The target is a DUF2690 domain-containing protein from Streptomyces, possibly a single domain of it: MGVVTAVAGALATVGADQLPKLFEDPPPGCPGAGCDGRSPKDSGCAYDATTWEPKEGNPVRIHLRYSKSCGAVWGRIVNGEPGDMVTLRVSGGAARSASIDYRHDKYTTMATVGPTFRVRLCAVPTTIPRRTVTWVKYCFEATEHVPWE

The starting binder is a 126-residue nanobody: QVQLVESGGGLVQAGGSLRLSCAASGRTIRNYIMGWFRQAPGKEREIVGAINPEGDSTYYADSVRGRVTISRDYAQNTVYLQMNSLKPEDTAVYYCAAKRPSPDSGWLTRGNVDYWGQGTQVTVSS

In silico complex, binder last:
């Protein structure tokens, strides 16, 4: 390996020319455009993810997840049933969706975002009517300014 | 303040059809979750179905599934319940229901309805 890359905590660069760049632990996953369409868990982007959910008491809930380090968002649906779906659309960007196939939750793959963004997240019930809980499709929009947790 | 007025109820023979209308006044209901409930004698008021503000998602109770359709007309500020293949057990007072706009809500229950109509009687003879 030629003398390549360095920083604090792992390896340092040398000389007046930098030592081979110490590879700091790389950011989890795939920052930026390389995250597009990838699993947030498999890419490690869930590590620093924050969540936005308007608290409305919906029986089937959706979360907007945001990793600043990866520059990506994704949707998660919880407390649902097989066939319930979460959809995400970034204004001027990608759309993602996922349907619950097992148990009660599912998340989408990632859509990349810049430092400013607007996204629309929707919960979509399965097309088969059910007796136990009365709910219909609902959506919310969010920007980088929502009160992330 | 929203006022809801149902119409279209009446007597119909089993197997027949009726279309109920719910006209809203006071303000537009375009952003409301709208629904229909019914109450038969001696029973609790139960949901028949609901429609979201955008009109692209509906829910129907199992007891009426496949036989009813909810739709809305935004220009007339009106919600409809088309009922087909009516059965004697569909006999009830039918109520229009509205839940105030909350862009993050897809949930309608007897307990979270903000506005009720007066009800219209539907009687299905055997």
């Amino acid at each position: 390996m030629g003398v390549v890359t360095a920083v604090a905590g792992a390896l340092a660069t040398v000389g007046a020319d930098q030592l081979p760049k110490l590879f700091e632990d790389p950011p989890p996953g795939c920052p930026g455009a390389g995250c597009d369409g990838r699993s947030p868990k498999d890419s490690g982007c869930a590590y620093d993810a924050t969540t936005w959910e308007p608290k409305e008491g919906n029986p089937v809930r959706i979360h907007l997840r945001y990793s600043k380090s990866c520059g990506a968002v994704w949707g998660r649906i919880v407390n649902g049933e097989p066939g319930d779906m979460v959809t995400l659309r970034v204004s001027g960007g990608a759309a993602r969706s996922a349907s619950i196939d097992y148990r009660h939750d599912k998340y989408t793959t990632m859509a990349t975002v810049g430092p400013t963004f607007r996204v629309r997240l929707c919960a979509v019930p399965t097309t088969i009517p059910r007796r136990t809980v009365t709910w219909v499709k609902y959506c919310f929009e969010a920007t980088e300014h929502v009160p992330w947790e | 303040q929203v006022q809801l007025v149902e119409s279209g109820g009446g007597l119909v023979q089993a197997g027949g059809s009726l279309r109920l209308s719910c006209a809203a006044s006071g303000r537009t209901i375009r952003n409301y979750i709208m629904g229909w409930f019914r109450q038969a004698p001696g029973k609790e008021r139960e949901i028949v179905g609901a429609i979201n503000p955008e009109g692209d998602s509906t829910y129907y109770a199992d007891s009426v599934r496949g036989r009813v359709t909810i739709s809305r007309d935004y220009a007339q500020n009106t919600v409809y319940l088309q009922m087909n293949s009516l059965k004697p057990e569909d006999t009830a007072v039918y109520y229009c229901a509205a839940k105030r706009p909350s862009p993050d809500s897809g949930w309608l229950t007897r307990g979270n309805v903000d506005y009720w109509g007066q009800g219209t009687q539907v009687t299905v003879s055997s």

The site combines the target's loop residues P54 and E56 to P59 with a stretch running from the loop around T134 and K137 into the strand at Y138 to F140, with R120 on another strand. The nanobody approaches mainly through CDR2, which meets target R120, T134, V136 and K137, and CDR3, which lies against the P54 to P59 loop and reaches V136 and F140. Numbering is sequential along each chain, with no antibody scheme applied.

Every structure and binding effect here is computed rather than measured. Each mutant is built on the best design so far, the incumbent, and compared with it.

## Mutant 1: D56Q/L108R

All told, the D56Q/L108R variant is predicted to bind far more weakly than the starting design. Binder D56, in CDR2, forms a salt bridge with target K137, while L108 in CDR3 only grazes target T134. The mutant cannot be placed reliably, so there are no new contacts to read. Glutamine removes the charge that complements the lysine, a plausible cost, but the new arginine could also contribute. The starting design stays.

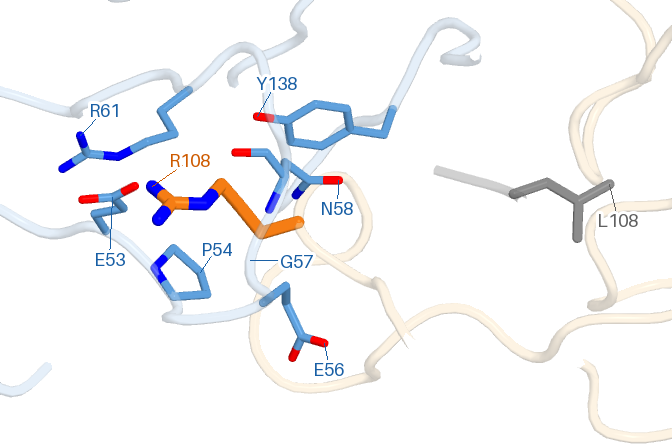
L108R, overlaid on the starting pose near target E56, N58 and Y138, with the old side chain gray, the new one orange and target residues blue. The close-ups each come from a single predicted structure, whose polar contacts are dashed; the text counts only contacts that most of the models share.

## Mutant 2: Y59V/K99R/D104G

The calculation classes Y59V/K99R/D104G as strongly affinity-enhancing. In CDR2, binder Y59 packs only on target T134, whereas the smaller valine lies against T134, W135 and V136. In CDR3, K99 has no steady partner, but arginine, with its longer reach and broad guanidinium group, forms a salt bridge with target E56.

Binder D104 packs on target P54, E56 and F140, at the price of holding its negative charge close to that of E56. Glycine gives up the packing and removes the repulsion. It keeps the backbone hydrogen bond to target N58 and adds a main-chain bond with C139. Together, R99 and G104 seem to suit the acidic loop much better, though no substitution can take the credit alone. All three carry forward in the new incumbent.

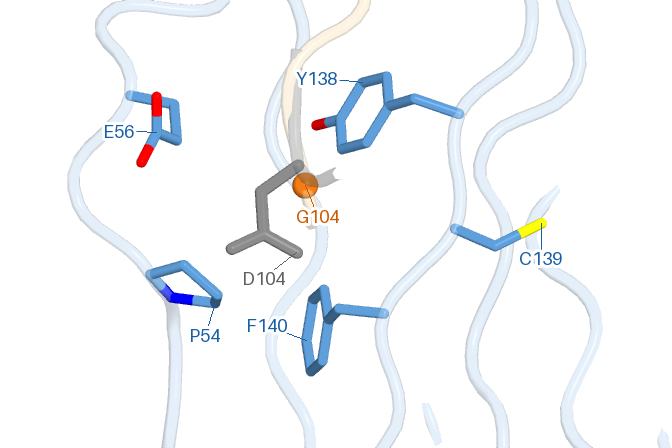
D104G beside target P54, E56, Y138, C139 and F140.

## Mutant 3: S57Y/R99N/G106L

With S57Y/R99N/G106L in place, the binder is expected to fall far short of the incumbent. Binder S57 packs on target V136 and K137 and hydrogen-bonds to the K137 backbone, while G106 uses its own backbone to bond with target N58 and V136. No dependable pose emerges for the mutant. Tyrosine and leucine probably crowd these close approaches, and asparagine cannot replace the R99 salt bridge to target E56.

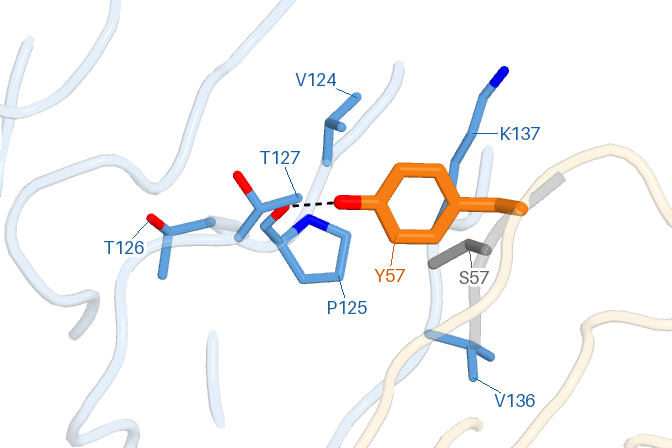
S57Y among target P125, T126, V136 and K137.

## Mutant 4: D56N/S102R

Overall, the D56N/S102R variant binds much more weakly in the model. Its placement is uncertain, so the explanation rests on the incumbent. Asparagine keeps the size of binder D56 but lacks the charge for target K137. Binder S102 hydrogen-bonds to target E56, and although arginine looks a natural partner for a glutamate, it may be too long for a spot that serine already reaches.

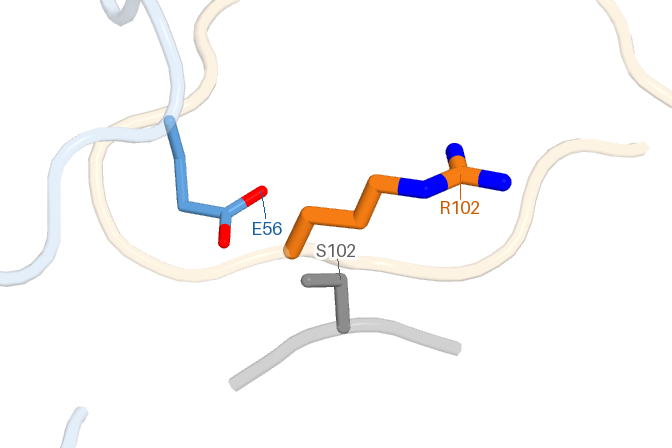
S102R, overlaid on the earlier design's pose beside target E56.

## Mutant 5: D56Y/R99Y

D56Y/R99Y is predicted to be strongly affinity-reducing. The tyrosines replace the binder's half of two salt bridges, D56 to target K137 and R99 to target E56, and the model finds no convincing arrangement. Aromatic rings offer surface for packing but no complementary charge, which may be what these partners need.

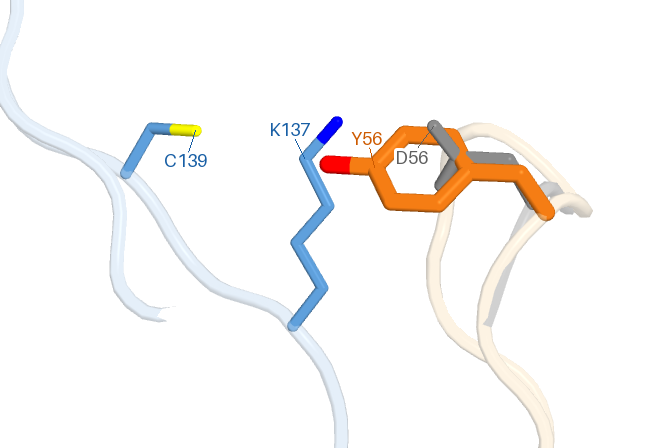
D56Y, overlaid on the earlier design's pose near target K137 and C139.

## Mutant 6: D56E/G106T

Carrying D56E/G106T, the binder underperforms the incumbent by a wide computed margin. Again there is no trustworthy pose. Glutamate preserves the charge facing target K137, though its extra methylene could misplace the carboxylate. Threonine adds a branched side chain where binder G106 bonds to target N58 and V136. That alone might account for the loss, so we cannot conclude that position 56 rejects glutamate.

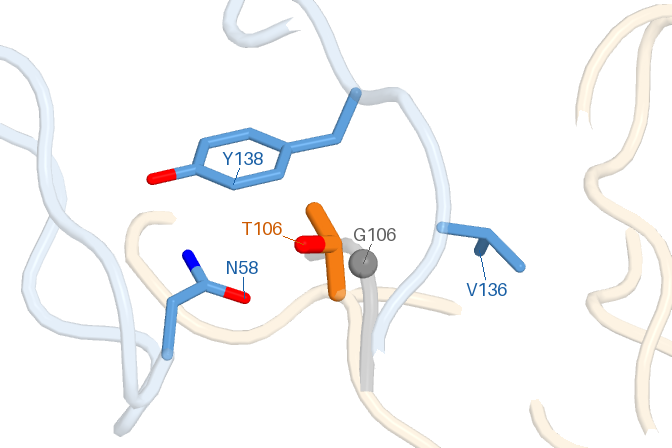
G106T, overlaid on the earlier design's pose among target N58, V136 and Y138.

## Mutant 7: S105A/W107L

On balance, the S105A/W107L variant is predicted to bind more strongly. Both substitutions lie in CDR3. Alanine packs on target E56 just as serine does, so the hydroxyl looks dispensable. Binder W107 covers target G57 and P59, while leucine keeps only P59, a good nonpolar partner for it.

The gains appear elsewhere. Binder V59 now also packs on target V133, and framework D62 hydrogen-bonds to target T132, although binder R65 loses its contact with target P129. Removing the large indole may let the nanobody settle a little differently, but the two substitutions are not tested separately. Both are kept, and this mutant becomes the incumbent.

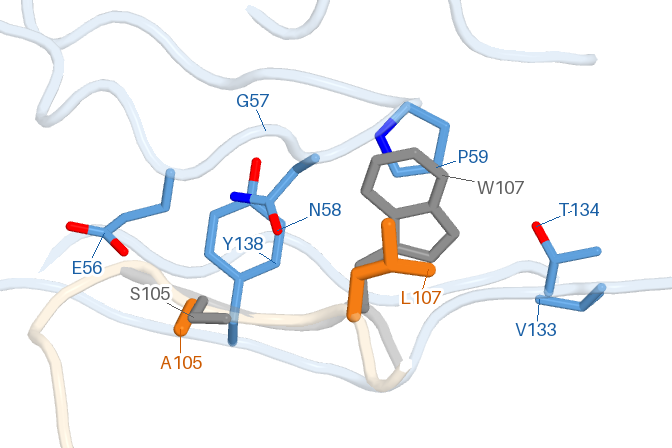
S105A and W107L with target E56, G57, P59, V133 and T134.

## Mutant 8: N52F/A105T

The model puts N52F/A105T down as sharply affinity-reducing. Binder N52, in CDR2, packs on target V136 and hydrogen-bonds to the K137 backbone. Phenylalanine cannot make that bond and needs more room, while threonine enlarges the residue resting on target E56. With the complex poorly defined, either could be responsible.

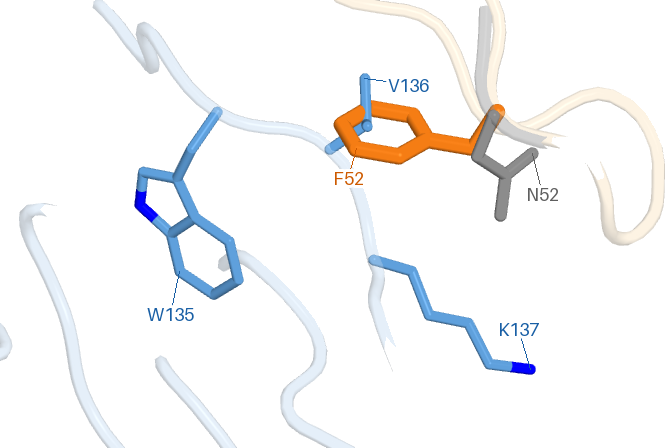
N52F, overlaid on the earlier design's pose beside target W135, V136 and K137.

## Mutant 9: S57A/T58V/G104Q

With S57A/T58V/G104Q, the binder is predicted to trail the incumbent badly. It has no reliable pose. Alanine removes the hydroxyl with which binder S57 can bond to the target K137 backbone, and glutamine puts a side chain back where G104 approaches target C139. Binder T58 only brushes target V136, so its similarly shaped replacement seems the least likely cause.

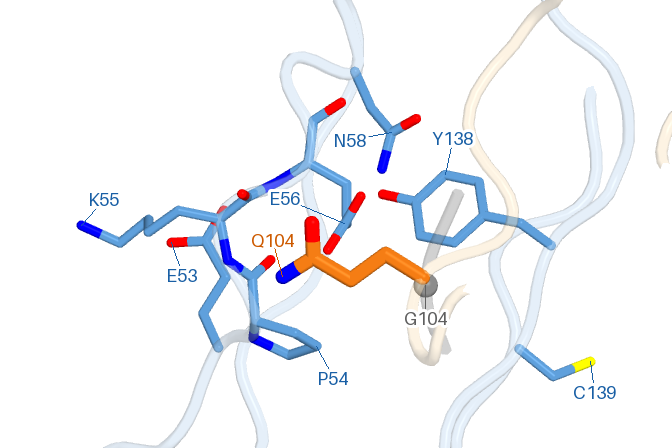
G104Q, overlaid on the earlier design's pose near target P54, E56, N58 and C139.

## Mutant 10: R99N/G106T

Taken together, R99N/G106T gives far weaker predicted binding. This time there is a pose to inspect. Binder N99 has no steady contact, so the salt bridge to target E56 is gone. T106 keeps the backbone bond to target N58 but loses the one with V136.

The disturbance spreads: binder G104 loses its bond with target C139, S57 its packing on V136, and V59 its packing on W135, while L107 gains contact with W135. A side chain at 106 may hold CDR3 away from the target's main chain, though the missing salt bridge could matter as much.

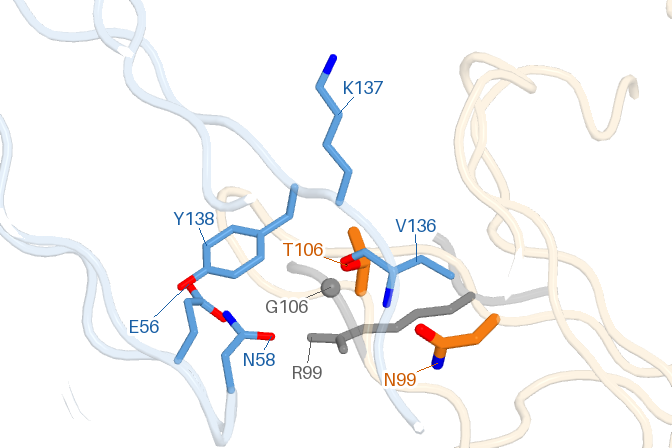
R99N and G106T with target E56, N58, V136, K137 and Y138.

## Mutant 11: R99K/A105S

R99K/A105S comes out as strongly affinity-reducing in the calculation. Both substitutions restore starting residues. Binder S105 still packs on target E56, but K99 makes no steady contact where arginine has its salt bridge. Since serine is present in the much improved mutant 2, the lysine is the likelier cause. Positive charge alone seems insufficient here without arginine's reach and geometry.

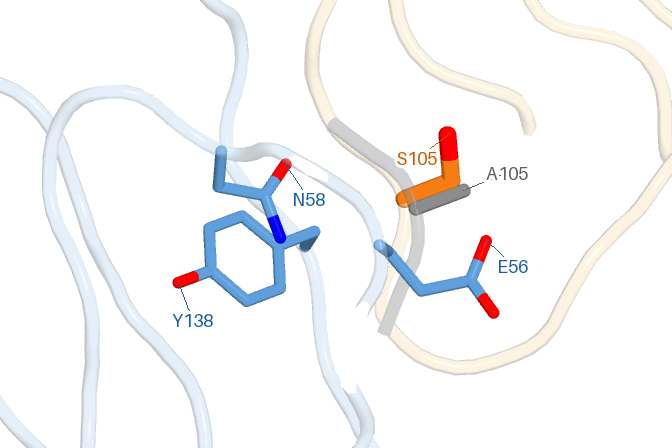
A105S beside target E56, N58 and Y138.

## Mutant 12: S57N/G104N/G106D

Once S57N/G104N/G106D is introduced, the modelled binder falls well below the incumbent. No clear binding mode survives. Both CDR3 glycines that bond to the target's main chain, at C139 and V136, acquire side chains, and the aspartate brings negative charge toward the loop carrying target E56. Asparagine at binder 57 may also alter the fit against target K137.

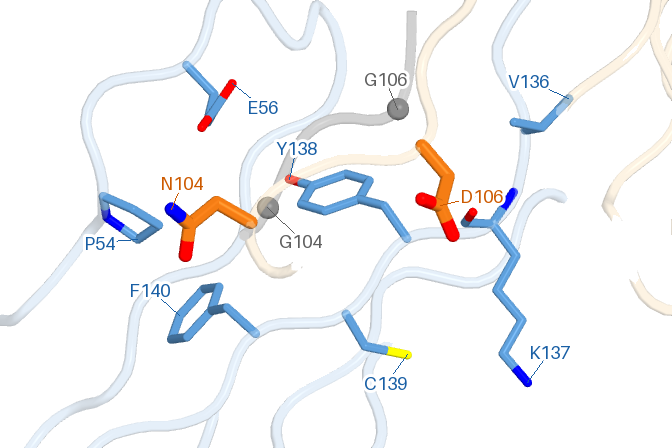
G104N and G106D among target E56, V136, Y138, C139 and F140.

## Mutant 13: E54D/P103F/L107R

All told, the E54D/P103F/L107R variant is expected to bind far more weakly. The contacts do little to explain this. Binder D54 retains the salt bridge that E54 makes with target R120, and R107 packs on target P59 as leucine does. Binder P103 lightly touches target P54, E56, C139 and F140, and phenylalanine skims only the first two. Losing proline's restraint on CDR3 is one possibility, and placing a charge against P59 is another.

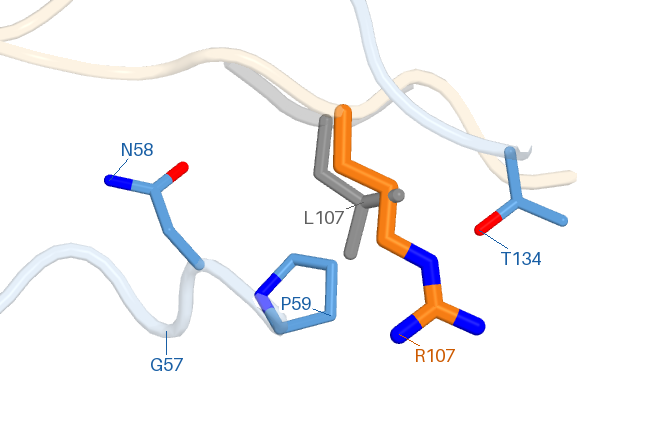
L107R near target G57, N58, P59 and T134.

## Mutant 14: S57D/R99T/L107A

The prediction for S57D/R99T/L107A is a large loss of affinity. Binder D57 keeps the serine's contacts with target V136 and K137, including the hydrogen bond, and adds packing on P125. A107 still meets target P59, and binder P103 now packs on target P54.

Against that, T99 loses the salt bridge to target E56. Binder A105 also leaves that glutamate, V59 leaves target W135, and D62 loses its bond to T132. The missing arginine is a recurring suspect, though the smaller residue at 107 may contribute.

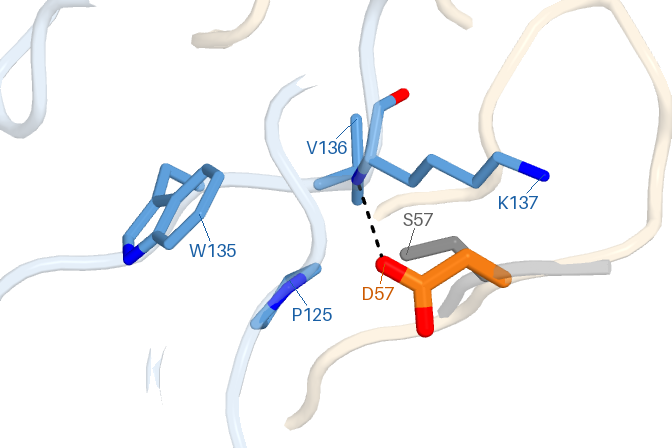
S57D beside target P125, W135, V136 and K137.

## Mutant 15: P103M/G106I

With P103M/G106I in place, the binder is computed to do far worse than the incumbent. Both residues add packing, binder M103 on target P54 and E56, and I106 on target V136 and Y138. Yet although position 106 keeps its bond to target N58, the main-chain bonds with V136 and, from G104, with C139 disappear, as does the packing of binder V59 on target W135. The same losses accompany T106 in mutant 10, and here R99 is unchanged. That points to bulk at 106, with the extra nonpolar contact apparently unable to compensate.

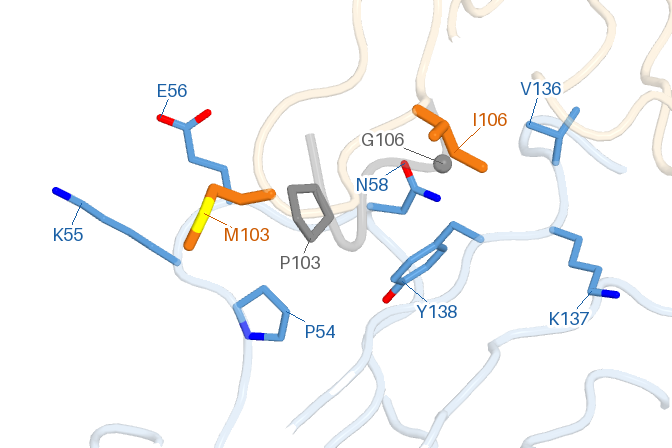
P103M and G106I with target P54, E56, N58, V136 and Y138.

## Mutant 16: S102G/G104S

Overall, the S102G/G104S variant binds more weakly in the model, by a clear but not large margin. Binder G102 gives up the serine's hydrogen bond to target E56 and barely reaches it, and A105 loses its packing there. S104 packs on target P54, Y138 and F140 and keeps the backbone bond to N58, but lacks the bond with C139. The starting aspartate lacks it too, suggesting that even a small side chain prevents this close approach.

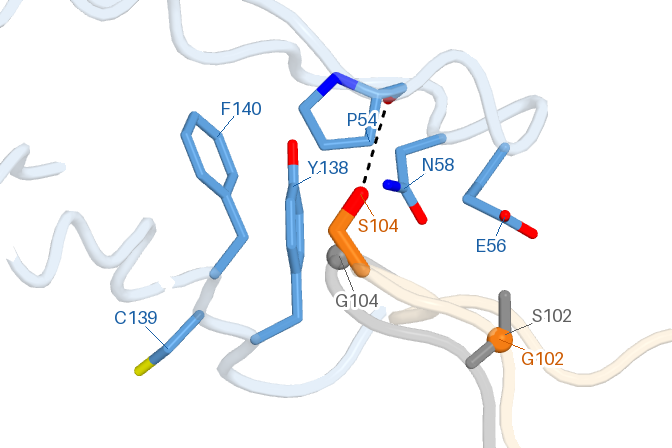
S102G and G104S with target P54, E56, N58, Y138, C139 and F140.

## What the target wants

The best design is mutant 7, which carries Y59V/K99R/D104G/S105A/W107L. It has a confidently modelled interface and is predicted to bind far better than the start.

Its sequence is: QVQLVESGGGLVQAGGSLRLSCAASGRTIRNYIMGWFRQAPGKEREIVGAINPEGDSTVYADSVRGRVTISRDYAQNTVYLQMNSLKPEDTAVYYCAARRPSPGAGLLTRGNVDYWGQGTQVTVSS

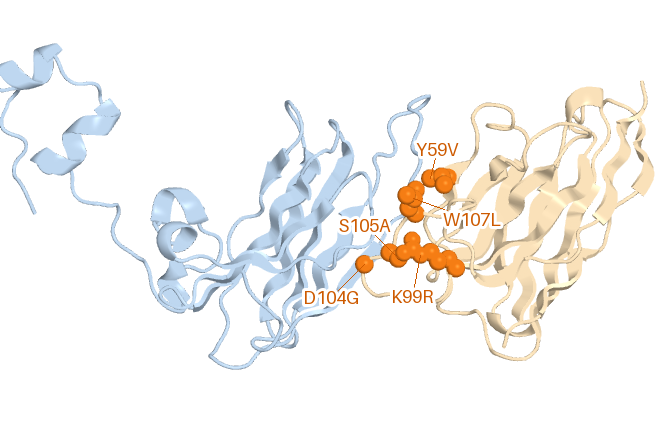
The final complex, with the target pale blue, the binder pale orange and the side chains that differ from the start as orange spheres.

Because substitutions always come in groups, preferences at single positions remain inferences. The predictions favor a charged partner for each of three target residues: binder R99 for E56, D56 for K137, and an acid at 54 for R120. Around target E56, they also favor a short hydrogen-bonding side chain at binder 102 and a small one at 105.

Along the target's main chain, the preference is for close approach. Glycines at binder 104 and 106 bond with target N58, C139 and V136, while the compact, polar N52 and S57 engage the K137 backbone. Modest aliphatic residues supply packing, with binder V59 along target V133 to V136 and L107 on P59, and framework D62 adds a hydrogen bond to target T132.

The predictions argue against negative charge beside target E56, against replacing binder R99 even with lysine, and against neutralizing D56. They also discourage bulky residues at binder 52 and 57, and side chains at 104 or 106, where added packing tends to come at the expense of main-chain hydrogen bonds.